The target is the repressor LexA from a Planctomycetota bacterium.

Target sequence: MRPLTTKQLKVLTAIHEHQMETGLSPTLQELGGVLEVNRVTVYGHVQALLQKGHLENLEPGASRGLDLTDIGMEALQKTQRPARAPQELGAVSSPPASSWGGPSLPLLGVIAAGAAIEAIEDKQEIQLGDLLNTGEQTYMLEVLGDSMIQAHIQSGDYVLVRRDQTPQQGDIVVAILEDETATLKRFFPQPDGTYILQPANDAMQPIICETLEVRGVVTGVVRRY

Starting minibinder sequence: QSEEDVEGEGFELRDIGGNIHFILYLYEGEKPAFELTLFNPSEEELKRLRKFLEKMRDVAKDKNPKLAKNLDKAIKLVDKRIEKKKKEEEENQ

Backbone model:
């Protein structure tokens, strides 16, 4: 089974969201309106989704007969992100680590009771920023969604991103998709010049891109509790 | 065996599958306050972590000798990883 393209995933999502909001499957015209593409383009994506088994037509000839299969629902749920308000690249500049909003180590020492707290209480010179700032080519992004959960990255985490590192096969990258959204995925360039963006989540489908903008390689994750 | 751990009072440092996990806790046995994961860190990243652990140890030395001892163990784990990284670079040249 070939992976879904970014555009095919958007069509699948739009069909599901329309059903959840209205109780009815959308027409192709309604899909074209929501996705801001012409009806012929929508038809092509729908046909690909039908061939891949993510959609079925429960009422052939009916204008509202499309429905997600179990495979389509699983693919959608596996790629579902939380409602997305901020961009994953909201901080494209490389701000000082202190601007990520984390407390200094002396404050962490006060909050965290026990021997570590008492030993660190007066040391303003020990700051998490010293640990997290790896140079001018490193920045942080807040993660939304769970597509990388098996790489120990969950929604609400911050990723450390190095923009001057050439991505290698299997690296976690920050990539900009055709719809200008940022995503975190494993990077697999293909011999035919396409790219596979692989989630680190067995419940989710990879994305195939013909063009891809990589904004950096993820080198670490910061989690504050 | 690709896992090495140091569990101290209020922190953990683990080397799991080439990734370094550094965890700080509010209290022993409770949920963590902060976690840093470094994916296959570079020698530079490892040296920065080492220097951070050294600062923690120097602060803890007189007030909490047990914590300082565990931070020494963490520094040794990081040093071992730095040596492994140097050997990998030599073999790749």
């Amino acid at each position: 089974m070939r992976p879904l393209t970014t555009k095919q995933l958007k069509v699948l999502t739009a069909i599901h969201e329309h059903q959840m909001e209205t109780g009815l499957s959308p027409t192709l015209q309604e899909l074209g309106g929501v996705l801001e593409v012409n009806r012929v383009t929508v038809y092509g994506h729908v046909q690909a989704l039908l061939q891949k088994g993510h959609l079925e037509n429960l009422e052939p000839g009916a204008s509202r007969g499309l429905d997600l299969t179990d495979i389509g629902m699983e693919a959608l749920q596996k790629t579902q992100r939380p409602a997305r308000a901020p961009q994953e690249l909201g901080a494209v500049s490389s701000p000082p680590a202190s601007s990520w909003g984390g407390p200094s180590l002396p404050l962490l020492g006060v909050i965290a009771a026990g021997a570590a707290i008492e030993a660190i209480e007066d040391k303003q010179e020990i700051q998490l920023g010293d640990l997290l700032n790896t140079g001018e080519q490193t920045y942080m992004l807040e993660v939304l969604g769970d597509s990388m959960i098996q790489a120990h990255i969950q929604s609400g985490d911050y990723v450390l991103v190095r923009r001057d590192q050439t991505p290698q096969q299997g690296d976690i990258v920050v990539a900009i998709l055709e719809d200008e959204t940022a995503t975190l995925k494993r990077f697999f360039p293909q011999p035919d010049g396409t790219y596979i963006l692989q989630p680190a989540n067995d419940a989710m489908q990879p994305i195939i891109c013909e063009t891809l903008e990589v904004r950096g390689v993820v080198t670490g994750v910061v989690r504050r509790y | 065996q690709s896992e090495e751990d140091v569990e101290g009072e209020g922190f953990e440092l683990r080397d799991i599958g080439g990734n370094i996990h550094f965890i700080l806790y509010l209290y022993e046995g409770e949920k963590p306050a902060f976690e840093l994961t470094l994916f296959n860190p570079s020698e530079e990243e490892l040296k920065r972590l080492r220097k951070f652990l050294e600062k923690m140890r120097d602060v803890a030395k007189d007030k909490n000798p047990k914590l300082a001892k565990n931070l020494d163990k963490a520094i040794k784990l990081v040093d071992k990883r730095i040596e492994k990284k140097k050997k990998e670079e030599e073999e790749n040249q």

All structures and binding effects described here come from prediction rather than measurement.

The first candidate carries L67F, in the binder's second helix, where Leu67 rests against target Ala116. It ranks about level with the starting design, which remains the template, the best design so far. The binder shifts and Phe67 meets target Ile111, apparently trading one hydrophobic contact for another.

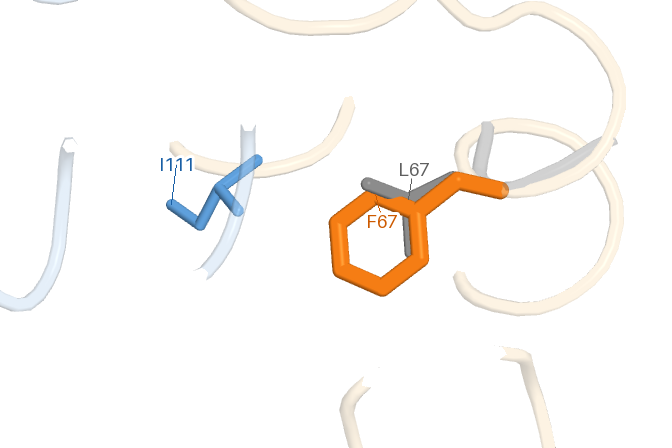
L67F beside target Ile111, with the old binder overlaid on the new pose, the old side chain gray, the new one orange and target residues blue. Here and below, any dashes link polar atoms that lie close in one sampled model; the text goes by what most predictions agree on, which may be fewer bonds.

The swap T37Y falls in the binder's fourth strand, where Thr37 hydrogen-bonds backbone to backbone with target Val221. It is predicted to destabilize the complex. Tyr37 keeps that bond and leans on Val221, but binder Phe22 and Phe34 lose target Leu131 and Val222, respectively. Accommodating the ring may disturb packing elsewhere.

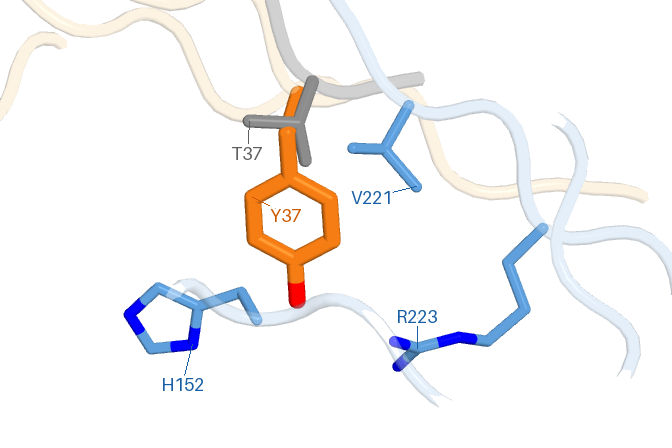
T37Y with target His152, Val221 and Arg223.

In the binder's first helix, K55R replaces a lysine that touches target Ile126 and forms a salt bridge with Asp130. The ranking is essentially unchanged. Arg55 keeps the Ile126 contact without the bridge, suggesting that this particular pairing is dispensable when the positive charge remains.

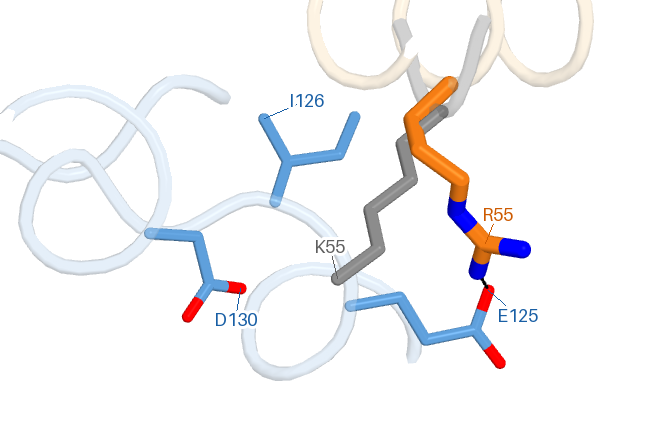
K55R with target Glu125, Ile126 and Asp130.

F34L alters a fourth-strand residue that sits against target Leu128 and Val222. Predicted stability stays about the same. Leu34 gives up Val222 but still reaches Leu128, so a smaller hydrophobic side chain seems sufficient.

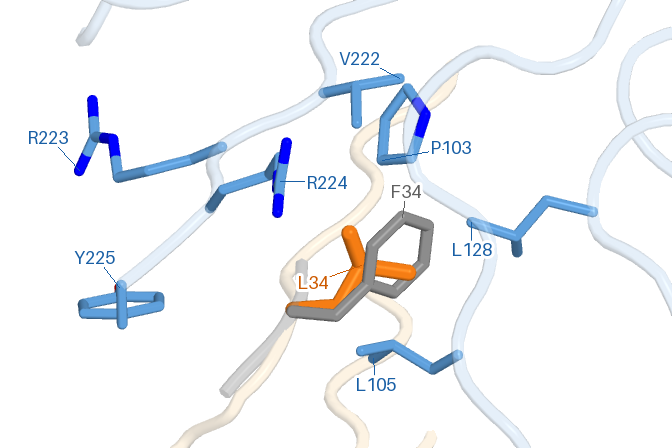
F34L among target residues including Leu105, Leu128 and Val222.

A60Q lengthens a first-helix residue that only grazes target Ala119. This candidate ranks alongside the template. In a shifted pose, Gln60 merely brushes target Ala116, probably too marginal a contact to matter.

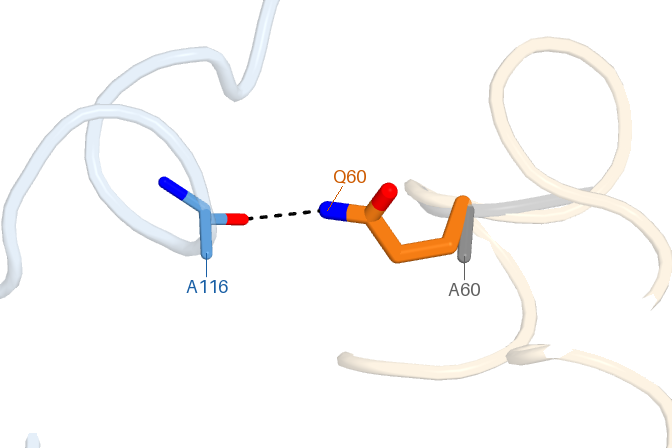
A60Q near target Ala116, with the old binder overlaid on the new pose.

On the binder's third strand, F22V removes a ring that lies against target Leu131. The predicted effect is neutral. Val22 has no lasting target contact, but the binder shifts, bringing its Leu24 onto target Val110 and its Phe34 onto target Leu105, which may compensate.

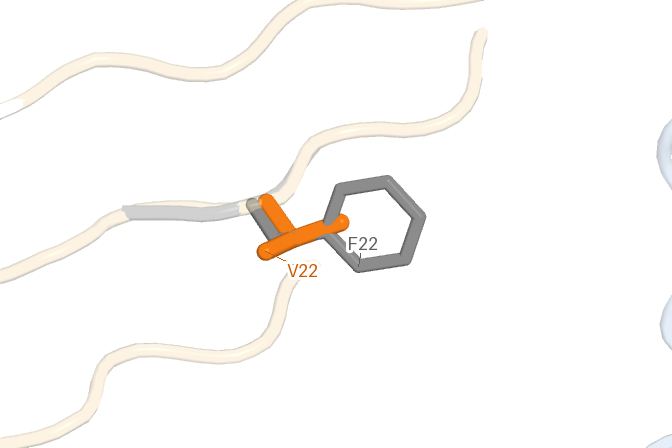
F22V, with the old binder overlaid on the new pose and no target residue near enough to draw.

F52D puts a carboxylate in the first helix, where Phe52 nestles against target Ile126, Leu128 and Leu131. The candidate ranks lower. The pose shifts, and Asp52 retains only Leu128 while lying near target Asp130. Lost hydrophobic packing and charge repulsion probably outweigh a new salt bridge from binder Lys51 to that aspartate.

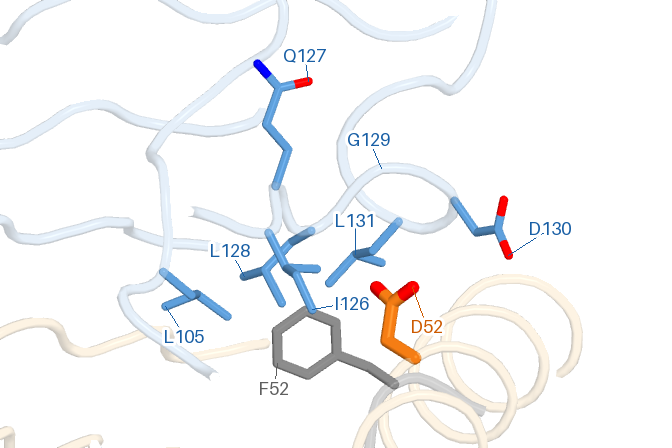
F52D among target residues including Ile126, Leu128, Asp130 and Leu131.

K63Y exchanges the lysine at the end of the first helix, which forms a salt bridge with target Glu121. The swap is predicted to stabilize the complex, and this candidate becomes the template. In a shifted pose, Tyr63 lies against target Ile111, Ala119 and Ile120 and hydrogen-bonds to the backbone of Ala119 and Glu121. Binder Leu24, Val59 and Asn64 also gain contacts. A ring that covers nonpolar surface while placing a hydroxyl likely offers more than the salt bridge does.

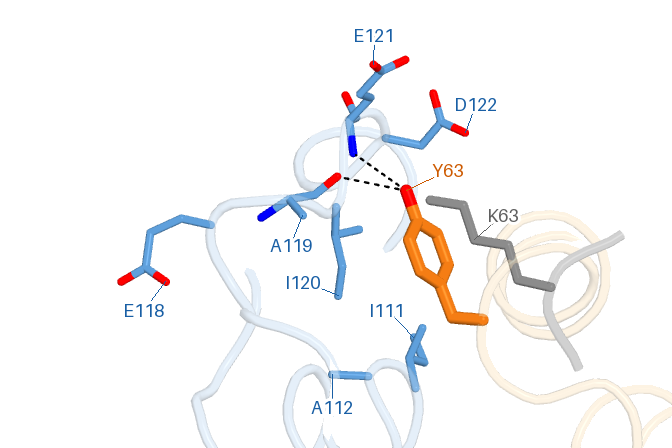
K63Y among target residues including Ile111, Ala119, Ile120 and Glu121.

With K63Y in place, T37M revisits the threonine whose backbone pairs with target Val221. It ranks below the template. Met37 preserves the pairing but adds no contact of its own, while binder Val59, Asn64 and Leu67 lose contacts far from the swap. The local interactions do not explain the decline.

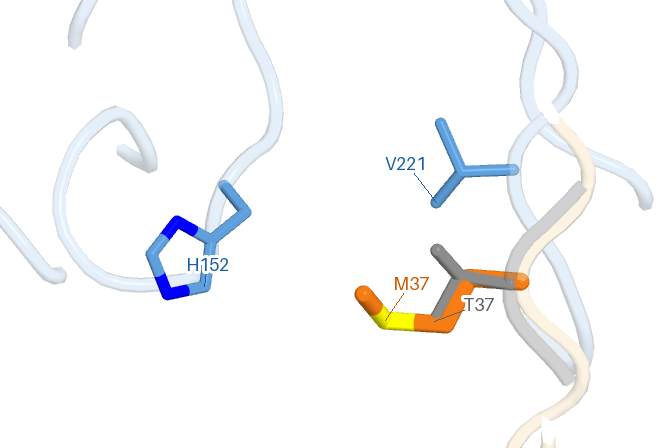
T37M with target His152 and Val221.

K55S shortens binder Lys55, still salt-bridged to target Asp130 in this template. The complex is predicted to be less stable. Ser55 loses the bridge and only skims target Ile126. Since arginine is tolerated in the earlier template, the likely cost is the missing positive charge near Asp130.

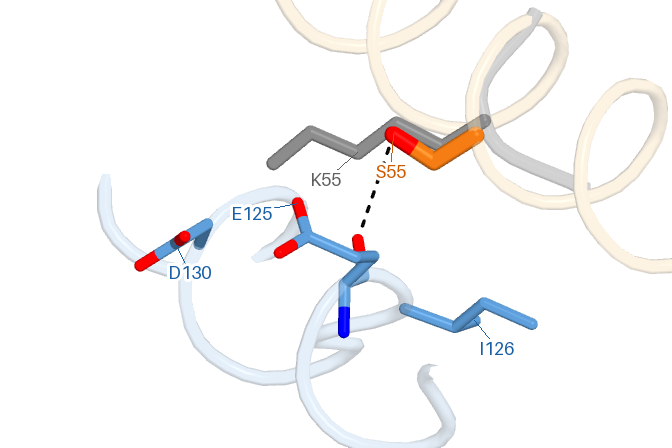
K55S with target Glu125, Ile126 and Asp130.

K55W replaces the same partner of target Asp130 with an indole ring. This candidate ranks far lower. Trp55 finds no steady contact, and the binder adopts a different pose. Added bulk together with lost charge may disfavor the template's arrangement.

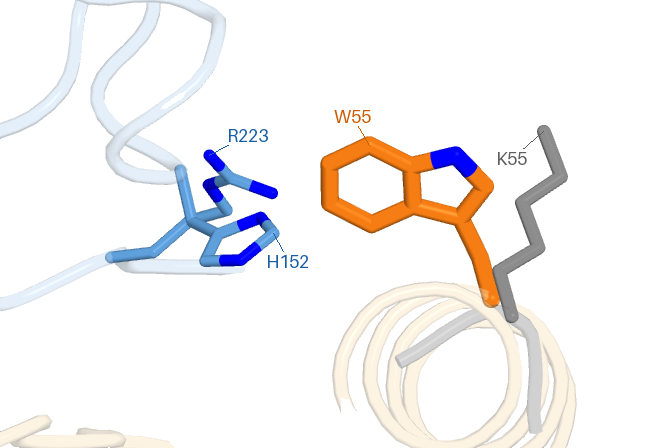
K55W with target His152 and Arg223, the old binder overlaid on the new pose.

E45G removes a first-helix side chain that makes only glancing contact with target Thr219. It is predicted to destabilize the complex. Gly45 has no persistent partner, and binder Tyr63 and Asn64 lose target Ala119 and Ala113, respectively. Glycine may loosen the helix, although the contacts do not establish this.

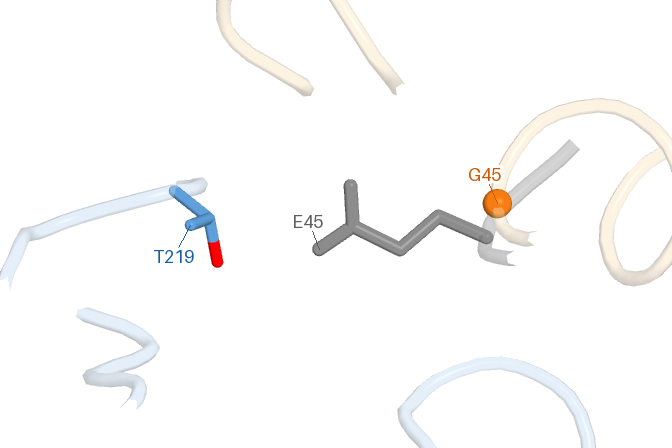
E45G near target Thr219.

Y63F takes the hydroxyl from binder Tyr63, which contacts target Ile111, Ala119 and Ile120 and bonds to the backbone of Ala119 and Glu121. The candidate ranks lower. Phe63 touches target Ala115 and Ile120 without hydrogen bonding, suggesting that the hydroxyl helps seat the ring.

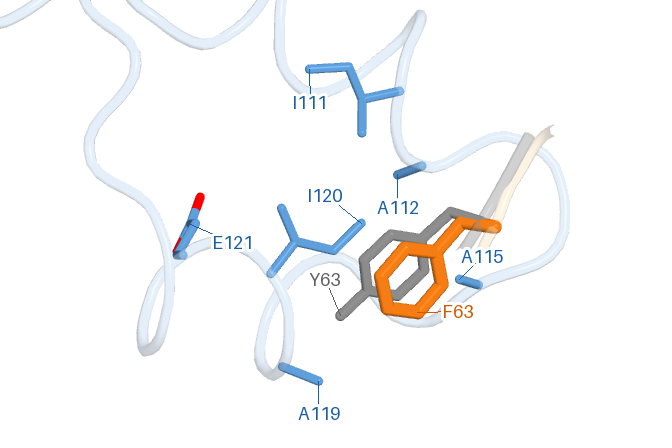
Y63F among target residues including Ile111, Ala115, Ala119, Ile120 and Glu121.

K55E reverses the charge of the binder lysine paired with target Asp130. Predicted stability falls. Glu55 holds no steady target contact, and binder Leu24, Tyr63 and Asn64 lose interactions too. This again fits a preference for positive charge beside the target's aspartate.

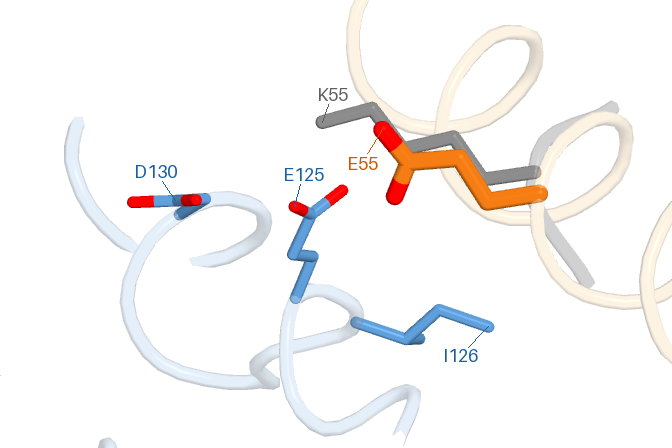
K55E with target Glu125, Ile126 and Asp130.

T37R places a long, charged side chain where binder Thr37 pairs with the backbone of target Val221. It ranks higher, making K63Y+T37R the template. Arg37 keeps the pairing, lies along target His152 and Val221, and hydrogen-bonds to the backbone of Ala151 and His152. These added bonds, which neither tyrosine nor methionine makes, probably outweigh the nearby positive charge of target Arg223.

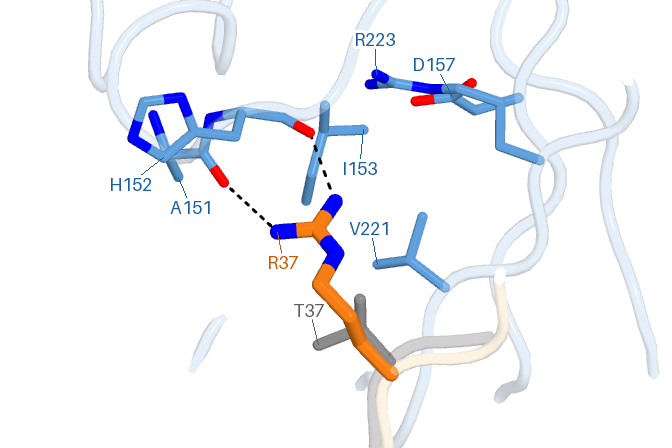
T37R among target residues including Ala151, His152, Val221 and Arg223.

L38Y enlarges the neighboring binder residue, which lightly touches target Leu160, Thr219 and Gly220. It is predicted to destabilize the complex greatly. No reliable pose emerges, so new contacts cannot be assigned. One possibility is that the ring crowds the paired strands.

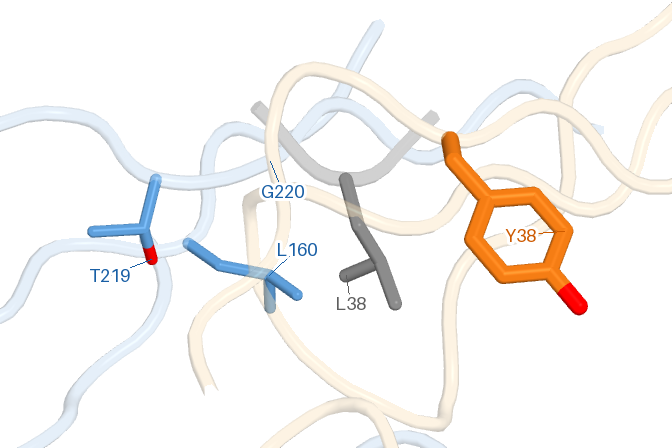
L38Y overlaid on the template's pose, with target Leu160, Thr219 and Gly220.

The best design overall is K63Y+T37R, which ranks far above the start and has a confidently predicted interface.

Final sequence: QSEEDVEGEGFELRDIGGNIHFILYLYEGEKPAFELRLFNPSEEELKRLRKFLEKMRDVAKDYNPKLAKNLDKAIKLVDKRIEKKKKEEEENQ

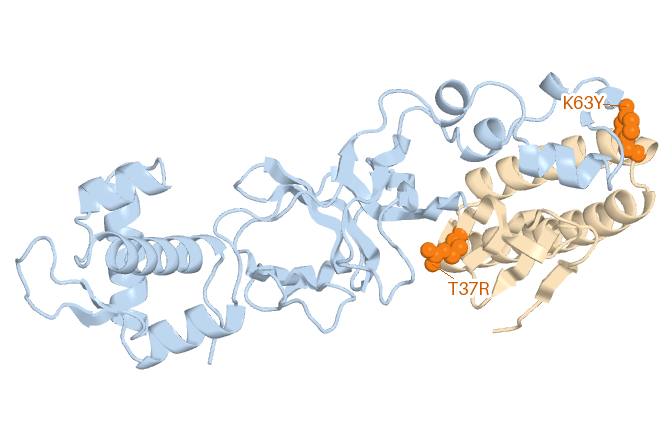
The final complex, with the target pale blue, the binder pale orange and the changed side chains, Arg37 and Tyr63, as orange spheres.

The predictions favor a binder whose fourth strand pairs, through the backbone of positions 33, 35, 37 and 39, with target Tyr225, Arg223, Val221 and Thr219. Hydrophobic side chains support this pairing: binder Leu24, Phe34, Leu36, Leu49 and Phe52 cover the patch around target Leu128 and Leu131, while binder Phe39 lies along target Val218 to Val221. Leucine at 34 and valine at 22 are each tolerated in the starting design.

The preferred additions combine packing with hydrogen bonds to the target's backbone, as tyrosine does at binder position 63 and arginine at 37. Position 55 does best with a positive charge near target Asp130. The predictions disfavor aspartate at 52, tyrosine or methionine at 37, serine or glutamate at 55, glycine at 45 and loss of the hydroxyl at 63, and they weigh most heavily against tryptophan at 55 and tyrosine at 38.